Designing a minibinder against the Funneliformis protein 8164_t:CDS:1

The target was 8164_t:CDS:1, a protein from the fungus Funneliformis, and the sequence used may be just one domain of it.

Target sequence: MLEILEDDEYYDITIEVELISKWIDKLETTDKIAASYDFNLLISLRGRLPGHLFHEVCGDKFPTVSIIKVKGSDEILGGYNPIAWSSGIFSSYDRTRESFIFSFKDNDISNHILSRVMNEQRATYNRNDYGPTFGYSDLTISQNYGNKCIMSDYEKPIRETKDRFDIEVCEIFLLTKIDAD

The binding site consisted mostly of loops, with several exposed aromatic side chains among charged and polar ones. The binder was a 63-residue minibinder that faced it with two helices.

Starting design: MEEERRARVQKLLEEKDRAEKIAKKEYKKLKKENASPEALKKFEKRLSEMQDAYFDLFNFLEQ

Co-folded model of the target and the binder:
Amino acid sequence: MLEILEDDEYYDITIEVELISKWIDKLETTDKIAASYDFNLLISLRGRLPGHLFHEVCGDKFPTVSIIKVKGSDEILGGYNPIAWSSGIFSSYDRTRESFIFSFKDNDISNHILSRVMNEQRATYNRNDYGPTFGYSDLTISQNYGNKCIMSDYEKPIRETKDRFDIEVCEIFLLTKIDAD
Amino acid sequence: MEEERRARVQKLLEEKDRAEKIAKKEYKKLKKENASPEALKKFEKRLSEMQDAYFDLFNFLEQ
């Protein structure tokens, strides 16, 4: 069960899972899903996500979807990472062509942004003191540095502002594919 | 000019890479010399601040 928003409507939760699944499989919104994904909760925290906790729990697990409810806003931000998260005190980037970030606004699933990776060499940013971070700054989750969205390595911005934001709720899921046979 | 801005960003990334390579060598030396936990923590804090400073400069140039 996805726990994205306390005030979220039931159909929004169901649609978000199906929509994200279609994005992973590169299907149109009108296409029938040939397979579905189970979203298995790894982390659910209110307020903040320490980077060391994120890497301890999620570091060797893939694929993952990270969901961030922005405090004081209707925004839900997120990212899909198909590969394991690296760790270490030195920054590094991992490569994939299949990662994407996204946002939903005003609890309205039709008001969404999908932003796929453009510079695959900087698909994810990895450091022990950072949470799930995509691109150089496209979606940055860091307790100490601050949370931001500034387009750099992904095809479009997922927020209208470059201002720092606070997290109301963070949930991270491990995805397992369910074949339809 | 956009070309000039791209050149500044590229130079910044090259400077960051050089600084990180120097820091990696320093870290290896500290470990080899069995530096105290306090010295290692101080190094890690300085490293984090350096990496965040480059992150800020990059974001400023991309505005």

All structures and outcomes here were computed, and none was tested experimentally. Each design was built on the best one so far, the current lead, and compared with it.

1. The first design had tryptophan in place of Phe58 and glutamate in place of Asn59, both on binder helix 2. Phe58 had packed against target Tyr136 and Ser152, while Asn59 had hydrogen-bonded to Tyr145 and touched Ile150. Think of the pair as a predicted upgrade to binding; it became the current lead. Trp58 additionally reached target Ser137 and Ile150, and Glu59 traded the hydrogen bond for salt bridges with Lys148 and Arg164. A broader ring and a complementary charge both plausibly helped, though neither was tested alone.

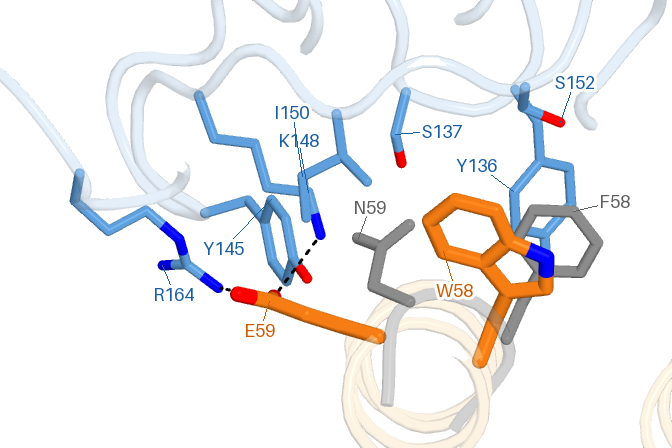
Tryptophan in place of Phe58 and glutamate in place of Asn59 near target Tyr136, Lys148, Ile150 and Arg164, with old side chains gray, new ones orange and target residues blue. The close-ups each come from a single predicted structure, whose polar contacts are dashed; some don't hold up in repeat predictions, and the text doesn't count them.

2. Next came isoleucine in place of Glu44, a helix 2 residue that had rested on target Ile89. Relative to the current lead, this was likely beneficial for binding, according to the prediction, and it was carried forward. Ile44 packed on the same residue, and a hydrocarbon presumably suited that greasy neighbor better than a carboxylate did. The gain came even though binder Phe43 loosened from target Phe90 and binder Ser48 lost its hydrogen bond to Arg127.

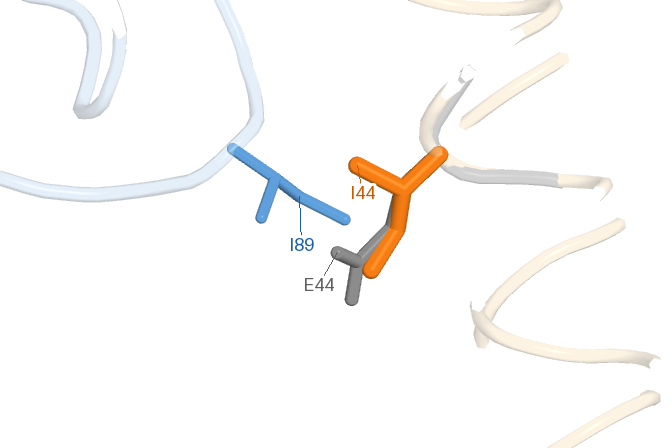
Isoleucine in place of Glu44, beside target Ile89.

3. This design put tyrosine in place of Glu20 on helix 1 and methionine in place of Ile44. Glu20 had hydrogen-bonded to target Ser91, and Ile44 had packed against Ile89. The predicted binding outcome was a large loss, so the current lead stayed. No reliable bound arrangement emerged. The bulky ring may have crowded Ser91, or the flexible methionine may have packed less well, but the two effects could not be separated.

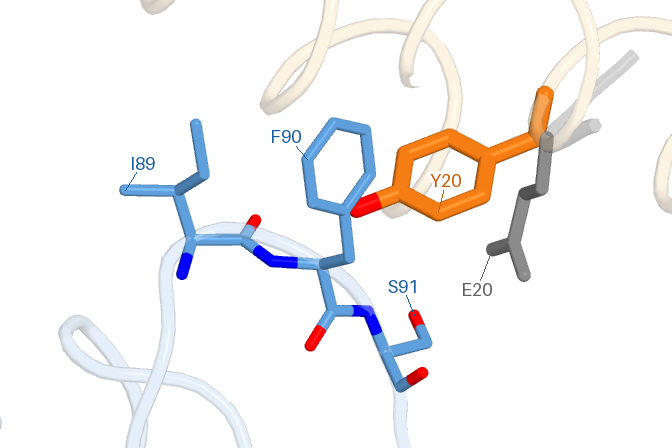
Tyrosine in place of Glu20, overlaid on the earlier design's pose, with target Ile89, Phe90 and Ser91.

4. Glutamate went in place of Leu13 on helix 1, and threonine in place of Phe43 on helix 2. Leu13 had leaned on target Tyr136, whereas Phe43 only grazed Ile89 and Phe90. Think of these replacements as a major downgrade to predicted binding; both were dropped. The binder could not be placed with confidence. A charge against Tyr136 may have been unwelcome, or Phe43 may have been supporting the binder's own fold.

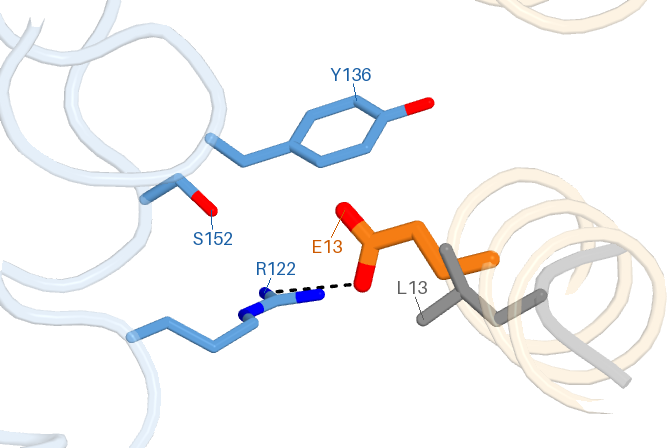
Glutamate in place of Leu13, with target Arg122, Tyr136 and Ser152.

5. The next replacements were glutamine in place of Lys16 on helix 1 and phenylalanine in place of Ser48 on helix 2. Lys16 had scarcely reached target Tyr136, and Ser48 had hydrogen-bonded to Asp129. The pair was predicted to benefit binding and became the current lead. Gln16 both packed against and hydrogen-bonded to Tyr136, while Phe48 spread across Ile89, Arg127 and Asp129. The added surface probably outweighed the lost serine bond, although the credit could belong to either replacement.

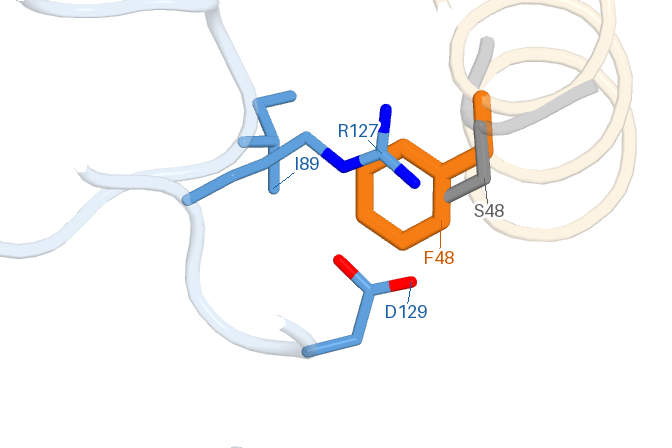
Phenylalanine in place of Ser48, with target Ile89, Arg127 and Asp129.

6. Here glycine stood in place of Ala23 on helix 1, and tyrosine in place of Asp56 on helix 2. Ala23 had just brushed target Phe90; Asp56 had packed against and hydrogen-bonded to Tyr145, and formed a salt bridge with Arg164. The computed binding outcome was a wash, and the current lead was kept. Gly23 made no lasting contact. Tyr56 gave up the salt bridge but still packed on Tyr145, with a backbone hydrogen bond to it, suggesting that an acid was optional here.

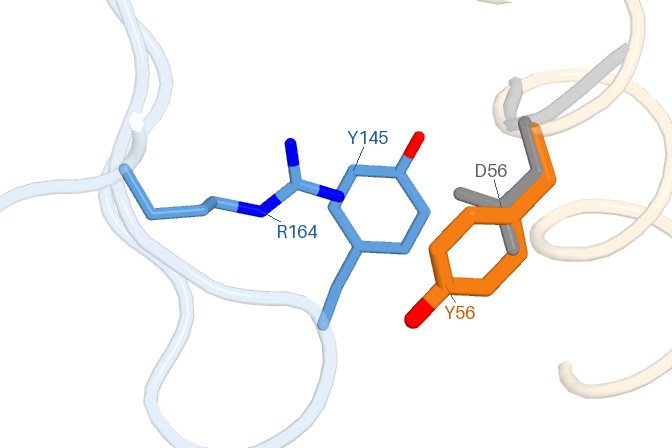
Tyrosine in place of Asp56, with target Tyr145 and Arg164.

7. This design had phenylalanine in place of Asp52. From the middle of helix 2, the aspartate had formed a salt bridge with target Arg127, hydrogen-bonded to Tyr130 and packed against Tyr145. Think of this one as a severe predicted downgrade to binding, and it was discarded. No dependable complex was obtained. A large nonpolar ring could supply neither the charge nor the hydrogen bond, and probably fitted poorly in a space suited to a small acid.

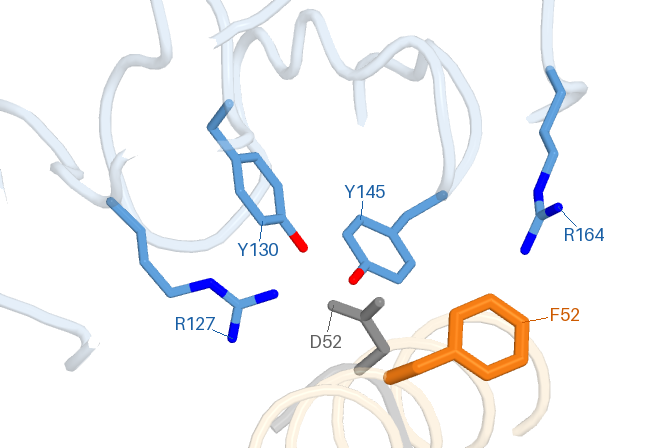
Phenylalanine in place of Asp52, with target Arg127, Tyr130, Tyr145 and Arg164.

8. Aspartate was tried in place of Glu20, along with phenylalanine in place of Tyr54 on helix 2. Glu20 had packed against and hydrogen-bonded to target Ser91, and Tyr54 had only skimmed Tyr136. The pair was likely neutral for binding, as modelled, and was not adopted. The shorter Asp20 hardly reached Ser91, but binder Gln51 picked up a hydrogen bond there while releasing the backbone of Ile89, which may have compensated. Phe54 stayed at the fringe, its missing hydroxyl apparently unimportant.

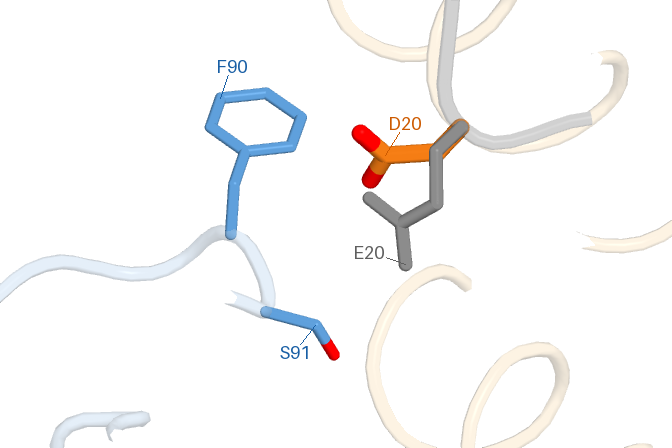
Aspartate in place of Glu20, with target Phe90 and Ser91.

9. Serine then went in place of Tyr54, the residue in marginal contact with target Tyr136. With the current lead as the comparison, the predicted binding outcome was a loss, and Tyr54 stayed. Ser54 touched the target just as lightly, so its own contacts did not explain the result. Binder Gln16, however, stopped packing on Tyr136. Since phenylalanine had been tolerated, a ring at position 54 may have braced neighboring side chains or the helix pair.

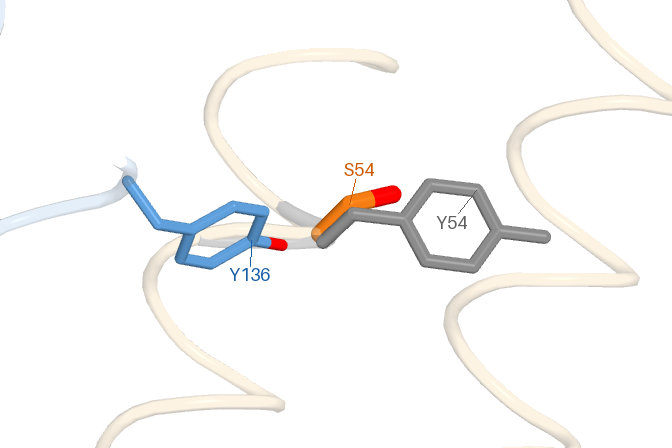
Serine in place of Tyr54, near target Tyr136.

10. This design had tryptophan in place of both Tyr27 on helix 1 and Phe48 on helix 2. Tyr27 had packed on target Ile89 and Phe90, and Phe48 on Ile89, Arg127 and Asp129. Think of the combination as a steep downgrade in expected binding; neither replacement was kept. The binder's position became uncertain. Both sites bordered Ile89, so the larger rings may have overfilled that area, though one alone could have been responsible.

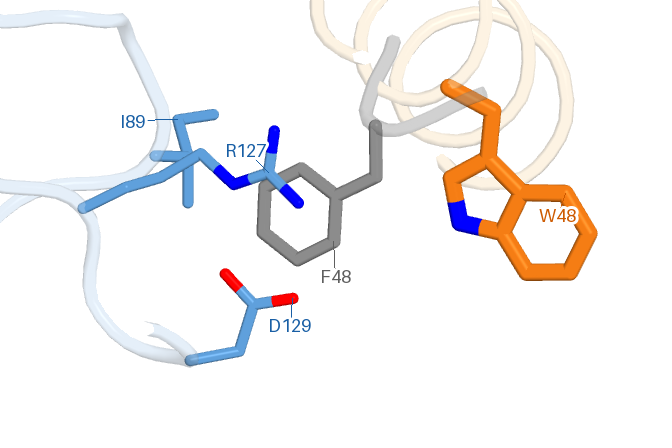
Tryptophan in place of Phe48, overlaid on the earlier design's pose, with target Ile89, Arg127 and Asp129.

11. Glutamine was put in place of Phe55, which had nestled from helix 2 among target Tyr125, Tyr130, Tyr136 and Tyr145. This was predicted to be detrimental to binding, and the current lead stood. Gln55 still touched Tyr136 and Tyr145, and hydrogen-bonded to Ser137, Lys148 and the Tyr136 backbone. But it no longer packed on Tyr125 or Tyr130, and binder Asp52 lost its bond to Tyr130. The new polar contacts apparently could not make up for a ring filling this aromatic pocket.

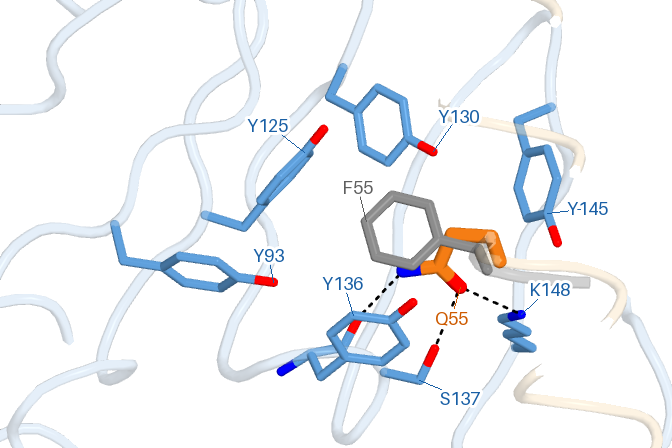
Glutamine in place of Phe55, with target Tyr125, Tyr130, Tyr136, Ser137, Tyr145 and Lys148.

12. Next was proline in place of Leu13, which had packed against target Tyr136. The modelled binding outcome was a wash, leaving the current lead unchanged. Pro13 touched both Tyr136 and Arg122, and binder Glu62 gained packing on Ile150 and a salt bridge with Lys162. Proline usually strains a helix, but it kept a nonpolar contact here, and the extra interactions may have offset any cost.

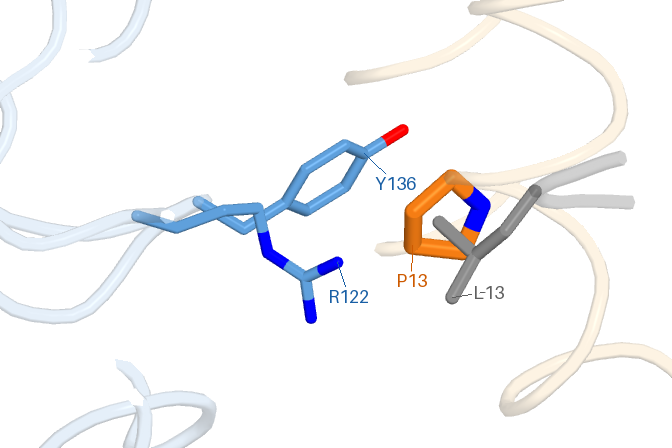
Proline in place of Leu13, with target Arg122 and Tyr136.

13. This design combined leucine in place of Lys24 on helix 1 with arginine in place of Asp56. Lys24 had lain against target Phe90, and Asp56 had engaged Tyr145 and Arg164. Think of the pair as a large predicted downgrade to binding, and it was set aside. No trustworthy pose was found. Neutral tyrosine had been tolerated at position 56, so repulsion from Arg164 seemed a likelier cause than the missing salt bridge, though Leu24 could also have been at fault.

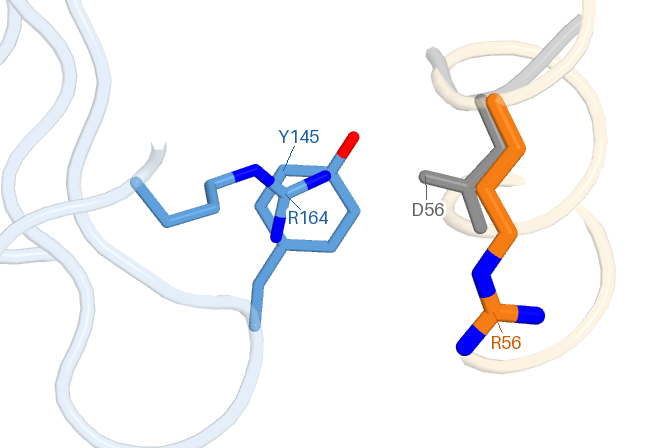
Arginine in place of Asp56, overlaid on the earlier design's pose, with target Tyr145 and Arg164.

14. Alanine went in place of Phe55, the ring surrounded by the target's tyrosines. Relative to the current lead, it was computed to be detrimental to binding and was not retained. Ala55 reached only Tyr145. As with glutamine here, binder Asp52 lost its bond to Tyr130 and binder Gln16 its packing on Tyr136. Phe55 therefore seemed both to fill the pocket and to steady the contacts around it.

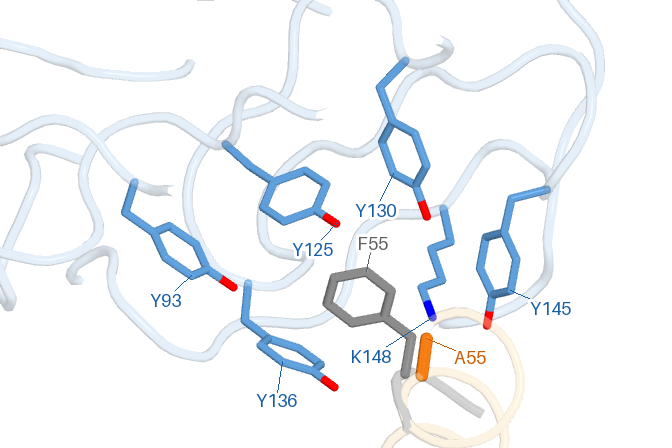
Alanine in place of Phe55, with target Tyr125, Tyr130, Tyr136 and Tyr145.

15. Alanine was placed at Glu20's position, and threonine in place of Gln51 on helix 2. Glu20 had hydrogen-bonded to target Ser91, and Gln51 to Arg127 and the backbone of Ile89. The predicted binding outcome was a heavy loss, so the current lead remained. The complex could not be modelled confidently. Gln51 had bonded to Ser91 when aspartate occupied position 20, so shortening both side chains may have left that loop without a polar partner; their separate roles stayed unresolved.

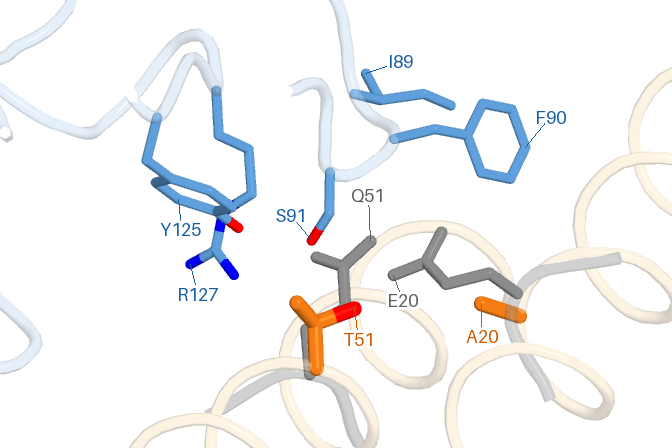
Alanine in place of Glu20 and threonine in place of Gln51, overlaid on the earlier design's pose, with target Ile89, Ser91 and Arg127.

The best overall was design 5, which carried Gln16, Ile44, Phe48, Trp58 and Glu59. Its predicted binding was far better than that of the start, and its interface was modelled with confidence.

Final design: MEEERRARVQKLLEEQDRAEKIAKKEYKKLKKENASPEALKKFIKRLFEMQDAYFDLWEFLEQ

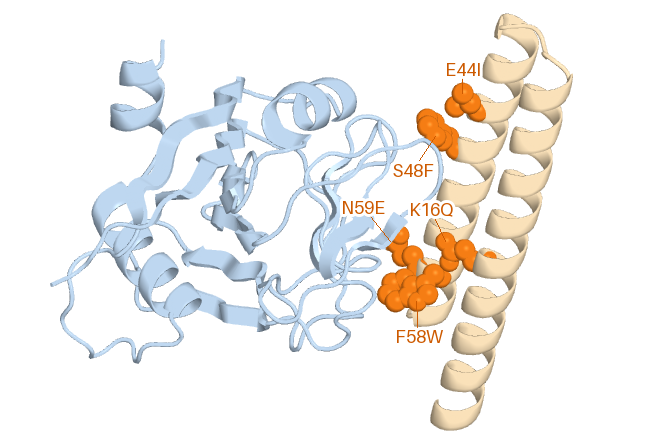
The whole final complex, with the target pale blue, the binder pale orange and the side chains that differ from the start as orange spheres.

The predictions favored an interface carried mainly by binder helix 2, with phenylalanine at position 55 in the target's tyrosine pocket and a small acid at 52 facing Arg127 and Tyr130. They also favored a hydrophobic residue at 44 against Ile89 and a ring at 54, probably for support. With evidence only from paired replacements, they preferred tryptophan at 58 near Tyr136 and Ile150, glutamate at 59 near Lys148 and Arg164, phenylalanine at 48 over Ile89 and Arg127, and glutamine at 16 beside Tyr136. The best design also retained polar side chains at 20 and 51 along the target's Ile89 to Ser91 loop.

The clearest things to avoid, by these predictions, were a bulky nonpolar residue at 52 and the loss of the ring at 54 or 55. More tentatively, they argued against a positive charge at 56, an acid at 13, extra bulk around target Ile89 and Ser91, and shortening binder positions 20 and 51 together.